Biochemist: The target is a protease inhibitor I42 family protein from Paenibacillus, possibly one domain of it.

Target sequence: MNVNLINIETGKSFEITLNENTSTGYSWSYVTDEKGLSLESEYIKKSKTENEALVGRAHEKVFMFKAMNSGTYILTFNYSQPWDQGQKAAETKVYTVKIVKSYIKSCEQS

Starting minibinder: SEAVLEEEISEEEFLEAIMEVLGRIYRSVLNGEDSYERAVARAYRLYDAVPPVLSDKVRRIVRRAIDIIVAAMRKLDREREGQ

Predicted complex (target, then binder):
Amino acid sequence: MNVNLINIETGKSFEITLNENTSTGYSWSYVTDEKGLSLESEYIKKSKTENEALVGRAHEKVFMFKAMNSGTYILTFNYSQPWDQGQKAAETKVYTVKIVKSYIKSCEQS
Amino acid sequence: SEAVLEEEISEEEFLEAIMEVLGRIYRSVLNGEDSYERAVARAYRLYDAVPPVLSDKVRRIVRRAIDIIVAAMRKLDREREGQ
Repeated sequence: MNVNLINIETGKSFEITLNENTSTGYSWSYVTDEKGLSLESEYIKKSKTENEALVGRAHEKVFMFKAMNSGTYILTFNYSQPWDQGQKAAETKVYTVKIVKSYIKSCEQS
Repeated sequence: SEAVLEEEISEEEFLEAIMEVLGRIYRSVLNGEDSYERAVARAYRLYDAVPPVLSDKVRRIVRRAIDIIVAAMRKLDREREGQ
């Protein structure tokens, strides 16, 4: 069983890259606690070749988050159609994000 | 600056993460930072975040934990209405 875990210090950023094909009407969205994780950027990487783009609008979608506050947070991505937000997502990806303070060490070490 | 995306954690560690999040949701209502209705919606969204590969036991534990926290938040909300 695989559960995705991200360990990161406050003030640092990380990227999540997900495959997206907009020709199908599906796109990625996310849900998280904004006190812990703040979206810094969201962009599309170009396809490796233009021929892959002709087959469909497949590309890599990138989400960059900044770790704001220490603690444990859940970051959930849903692959769904924008007009059908109440329906079950076609794909869901979940990350557990553990954020620790970025000083020399925690106040308690053991 | 890339985080480790494929580090495995146990079902127990995932449950601990869920409990920490539910505790934060509860405190948001206690402290007046979030409304009861929004906090309940946030709590139930955690159930939808449970990966399908996790055991039925884990899914049941998460649902029960959510129900407990929702009941506790309802009690707080009722106490405010009694003012």

Structural biologist: All structures and binding outcomes here are computed, not measured.

Biochemist: What does A17W do to the binder?

Structural biologist: Predicted affinity falls sharply. A17, in the first helix, only grazes target T72, I74 and T96, and with tryptophan the model finds no reliable binding arrangement. The large ring probably lacks room against these strands.

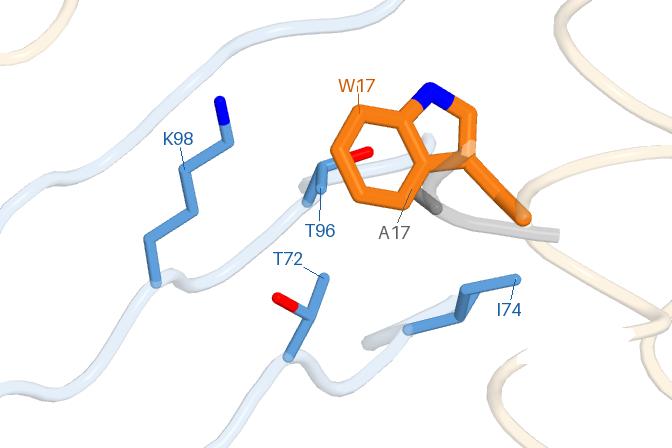
A17W beside target T72, I74, T96 and K98, with the old side chain gray, the new one orange and target residues blue. Dashes in these pictures mark polar contacts in a single prediction; some don't hold up in repeat predictions, and the text doesn't count them.

Biochemist: How about E20L, V21R and A49S together?

Structural biologist: That is a much poorer predicted binder, with no dependable placement. Leucine cannot make E20's side-chain hydrogen bond to target T72, and arginine brings charge to where V21 brushes target Y73 and I74. Either could hurt, but the three changes aren't separated.

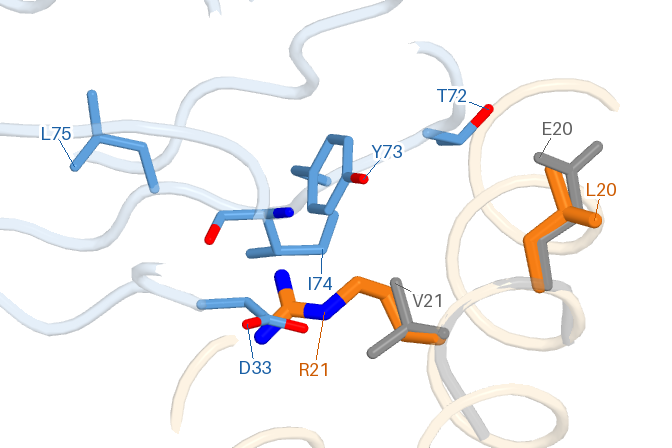
E20L and V21R, overlaid on the earlier pose, near target D33, T72, Y73 and I74.

Biochemist: And F14M alone?

Structural biologist: Computed binding goes down. The binder's F14, in the first helix, rests against target V3, whereas the methionine design has no convincing docked position. A flexible chain may be an inadequate substitute for a flat, rigid ring.

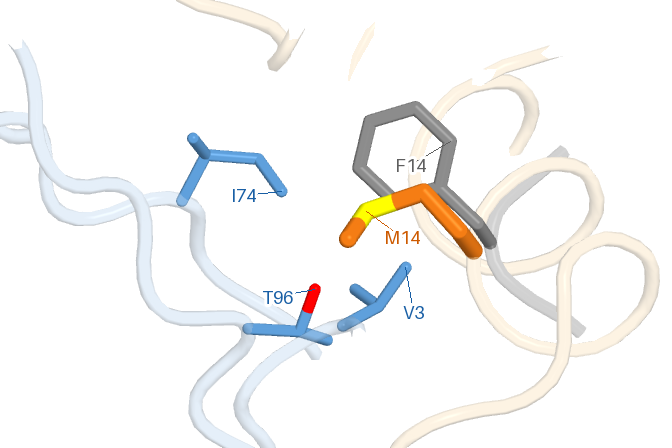
F14M, overlaid on the earlier pose, near target V3, I74 and T96.

Biochemist: What comes of G23A with A49S?

Structural biologist: Predicted affinity rises, making this the baseline. In the second helix, A49 only skims target I74, T76 and V94, while serine hydrogen-bonds to T76. Position 23 makes no lasting contact either way, though alanine may steady the first helix. Both could contribute.

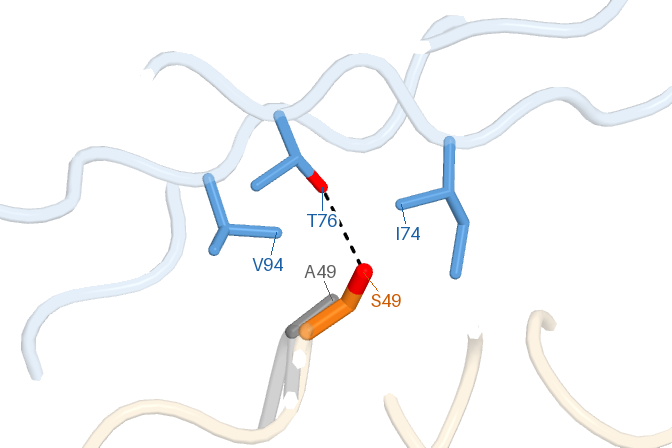
A49S near target I74, T76 and V94.

Biochemist: Suppose we add S1R, L46M and S49R.

Structural biologist: The combination is computed to be unfavorable. M46 lies closer against target I74 than leucine does, and R49 leans on target V31 and T76. However, S49's hydrogen bond to T76 disappears, as does S1's to target E15. The extra packing may not repay those losses.

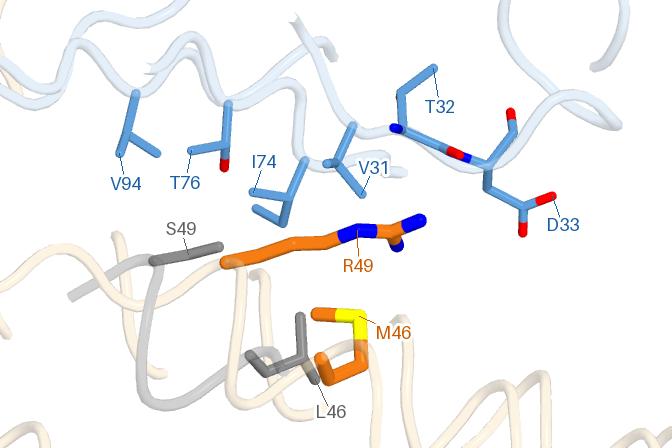
S49R and L46M near target V31, D33, I74 and T76.

Biochemist: What about I9R and S49V?

Structural biologist: Predicted affinity is far lower, and no trustworthy complex emerges. The binder's I9, in a loop, bonds backbone to backbone with target V3 and nestles against target V3 and L5. Arginine seems ill suited to that greasy patch, and valine also removes the hydroxyl at 49.

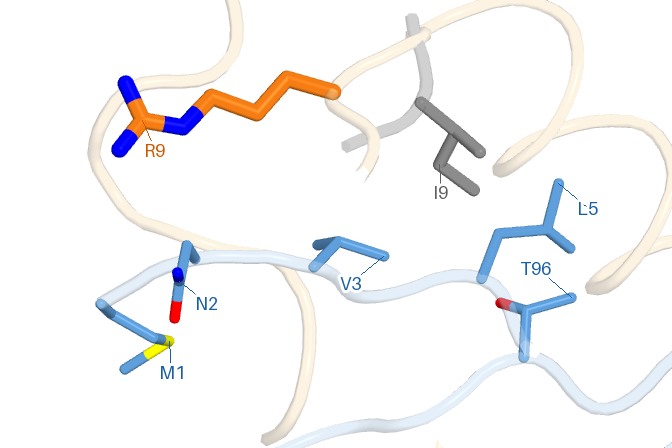
I9R near target M1, V3 and L5.

Biochemist: How do E8Q, E33Q and V53A fare?

Structural biologist: Computed binding is about level, so the baseline stays. Position 8 hardly touches the target with either residue. The binder loses E33's salt bridge to target K35, V53's contact with target N2 and E6's with target Y95, suggesting these are dispensable here.

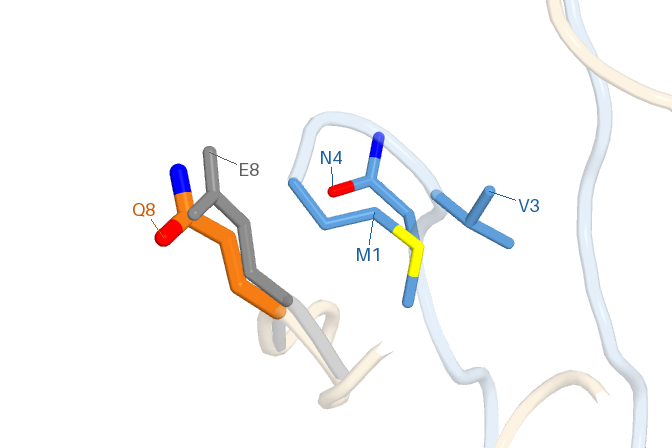
E8Q near target M1, V3 and N4.

Biochemist: What happens with E6G and A17S?

Structural biologist: This is a better predicted binder, and both changes carry forward. In the binder's short strand, E6 lies against target N4 and Y95; glycine instead makes a backbone hydrogen bond with target L5. S17, still small, settles against target T96, and binder F14 reaches target M1, although S49's bond to target T76 goes. Closer strand pairing may help, but neither change is isolated.

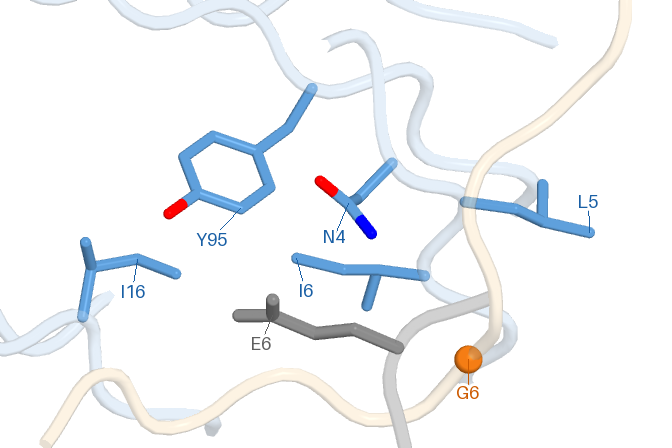
E6G near target N4, L5, I6 and Y95.

Biochemist: And F14V paired with V53K?

Structural biologist: Predicted affinity falls steeply, leaving no credible binding mode. Binder V53 has no stable contact to lose, while F14 covers target M1 and V3. I suspect the missing ring, though the new lysine could also interfere.

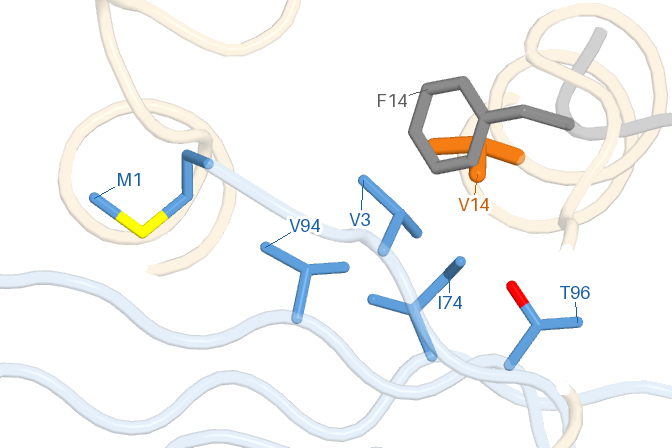
F14V near target M1, V3, I74 and V94.

Biochemist: What do two tyrosines, L5Y and L54Y, do?

Structural biologist: Predicted affinity is essentially unchanged, and neither is kept. Y5 loosens leucine's contact with target I6, and Y54 sits against target V3 instead of M1. S49 regains its hydrogen bond and binder V53 meets target M1, but binder E11, F14 and I18 each lose a contact. The exchanges seem to cancel.

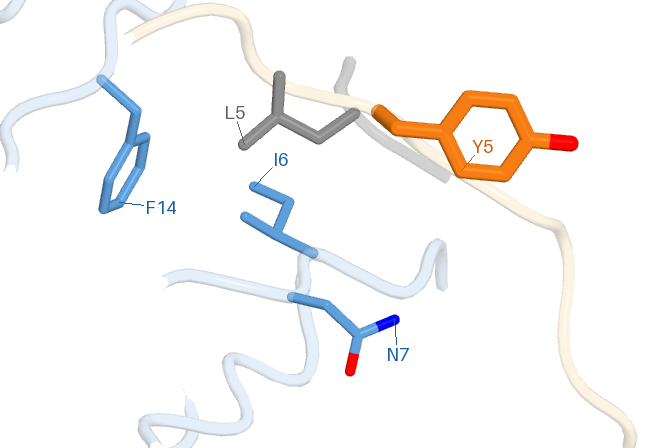
L5Y near target I6, N7 and F14.

Biochemist: How does S10I turn out?

Structural biologist: Computed binding drops a long way, with no reliable placement. S10 scarcely reaches target M1, so contacts don't explain it. Serine just before a helix often caps it, and isoleucine cannot, which might disturb the binder's own shape.

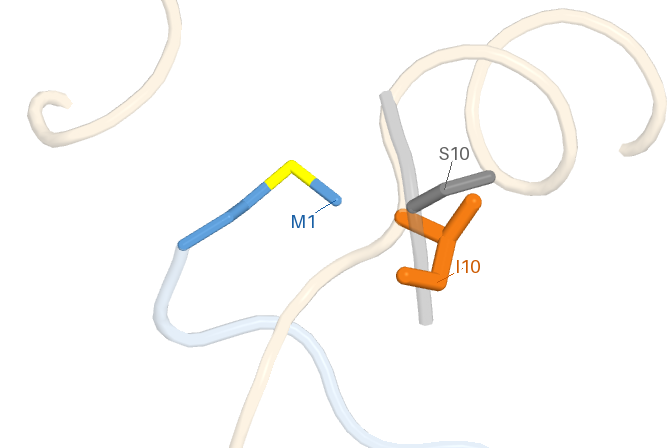
S10I, overlaid on the earlier pose, near target M1.

Biochemist: And S1N, at the binder's tip?

Structural biologist: It is computed to be favorable and joins the baseline. Neither residue holds a persistent target contact. Far along the chain, binder V53 now touches target M1, but the reason for the gain is unclear.

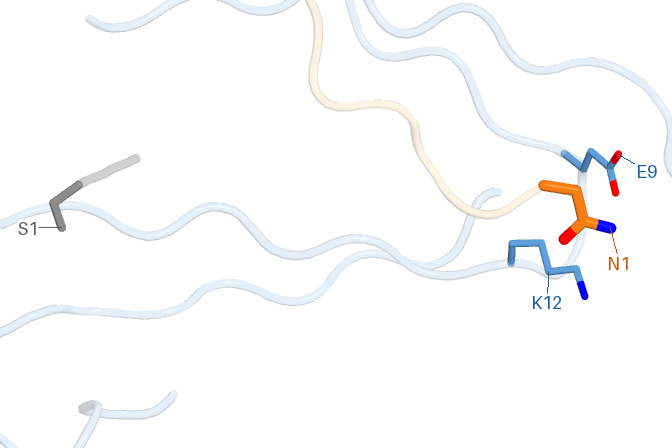
S1N near target E9 and K12, with the old binder overlaid on the new pose.

Biochemist: What follows from N1H, E8F and I9V?

Structural biologist: They give a far poorer predicted binder. H1 merely brushes target K12, F8 adds target N4 to its contact with N2, and V9 keeps isoleucine's backbone bond and packing partners. Elsewhere, binder F14 loses target V94 and binder V21 loses target I74. Hydrophobic packing may loosen, though I can't assign that to one change.

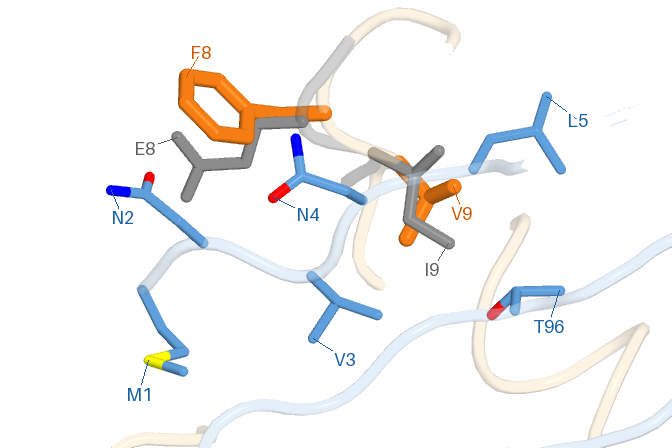
I9V and E8F near target N2, V3, N4 and L5.

Biochemist: What about F14I by itself?

Structural biologist: Predicted affinity is much lower, and the model cannot dock it with confidence. In the baseline, the ring spans target M1, V3, I74 and V94. Isoleucine is hydrophobic too, so size and shape appear to matter, as they do with methionine.

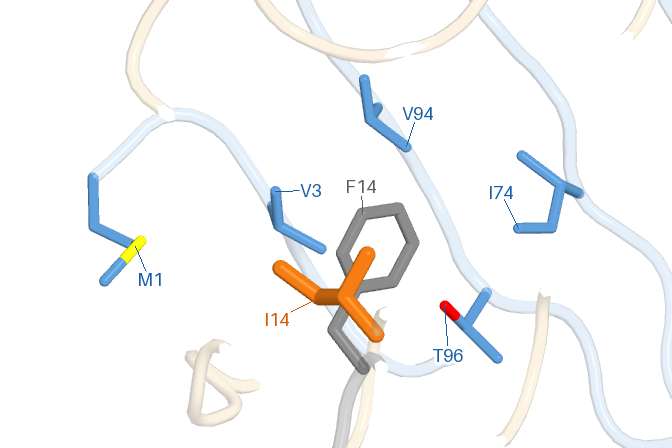
F14I near target M1, V3, I74 and V94.

Biochemist: How about V4D, P51K and E81G?

Structural biologist: Computed binding goes up, and all three enter the baseline. The contacts offer little explanation: D4 gives up valine's backbone bond to target N7, K51 loses proline's contact with target V94, and position 81 stays clear of the target. Binder V50 does gain target I74, perhaps because replacing the neighboring proline lets the second helix resettle.

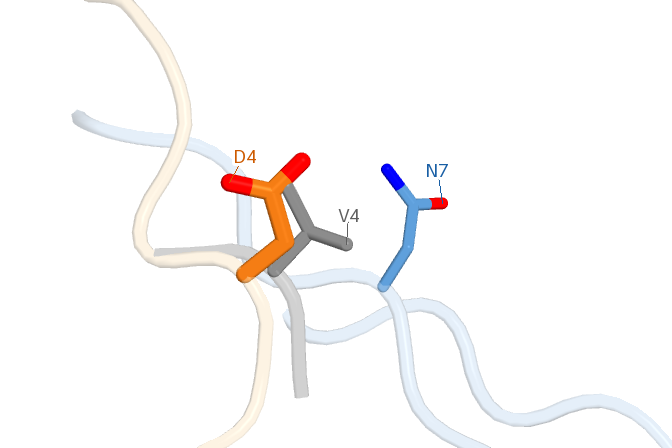
V4D near target N7.

Biochemist: What is the effect of E8V, F14V and V21Y?

Structural biologist: Predicted affinity falls. V8 still touches target N2, but V14 keeps only target V3 among the ring's partners. Y21 leaves target I74 to lie against Y73 and hydrogen-bond with D33. Binder R24 trades its salt bridge to target D33 and its bond to T72 for bonds to target S70 and Y73, and binder R45 pairs with target E34. These new polar links apparently don't make up for what is lost.

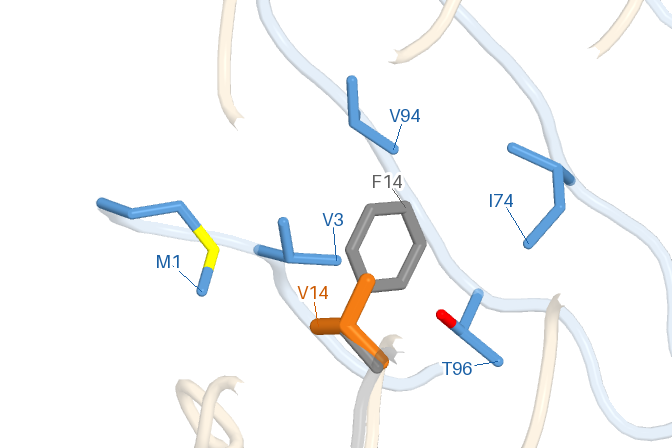
F14V near target M1, V3, I74 and V94.

Biochemist: And D4E with E7M?

Structural biologist: Computed binding hardly moves, so the baseline stands. Position 4 touches the target only lightly either way. M7 lacks E7's backbone bond to target L5, but binder G6 also bonds there in the baseline, which may explain the tolerance.

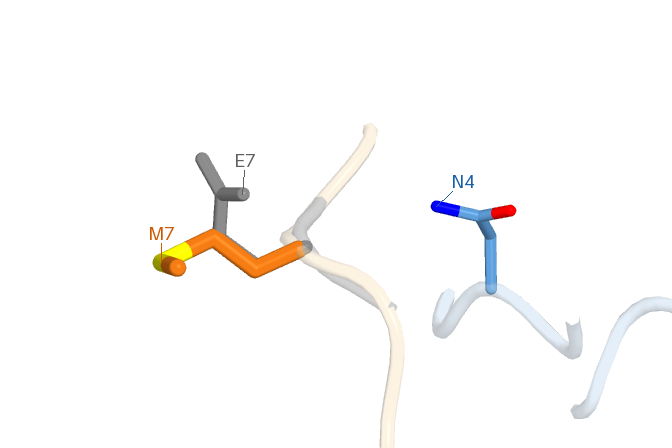
E7M near target N4.

Biochemist: Which design is best overall?

Structural biologist: The one carrying S1N, V4D, E6G, A17S, G23A, A49S, P51K and E81G. Its predicted affinity is far higher than the starting design's, and its interface is modelled with confidence.

Final sequence: NEADLGEEISEEEFLESIMEVLARIYRSVLNGEDSYERAVARAYRLYDSVKPVLSDKVRRIVRRAIDIIVAAMRKLDRERGGQ

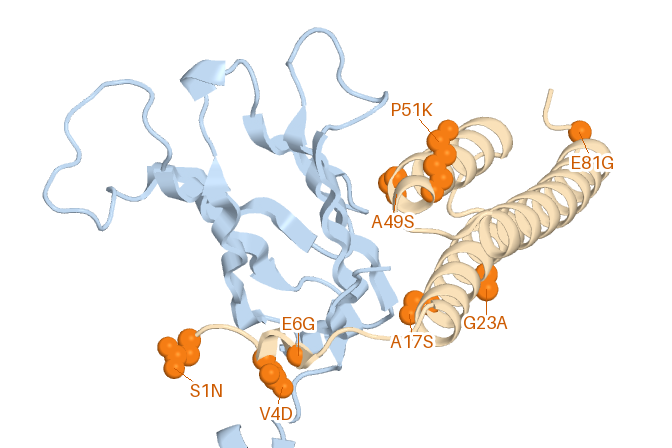
The final complex, with the target pale blue, the binder pale orange and side chains that differ from the start as orange spheres.

Biochemist: So what does this target want from a binder?

Structural biologist: The predictions favor backbone pairing beside a hydrophobic patch. Binder G6, E7 and I9 hydrogen-bond to the backbone of target V3 to L5, and I9 adds nonpolar packing. Phenylalanine at binder position 14 covers target M1, V3, I74 and V94, supported by binder V21, L46 and V50 on I74.

Polar groups line that patch: binder E20 engages target T72 and K98, while R24 and R42 form salt bridges with target D33. Small residues seem to suit binder positions 17 and 49, where serines sit against target T96 and T76.

The predictions disfavor replacing F14 with a smaller or more flexible side chain, putting tryptophan at 17, or exchanging S10 for isoleucine. Arginine at 9, 21 or 49 and leucine at 20 also look risky, though each appears only alongside other changes.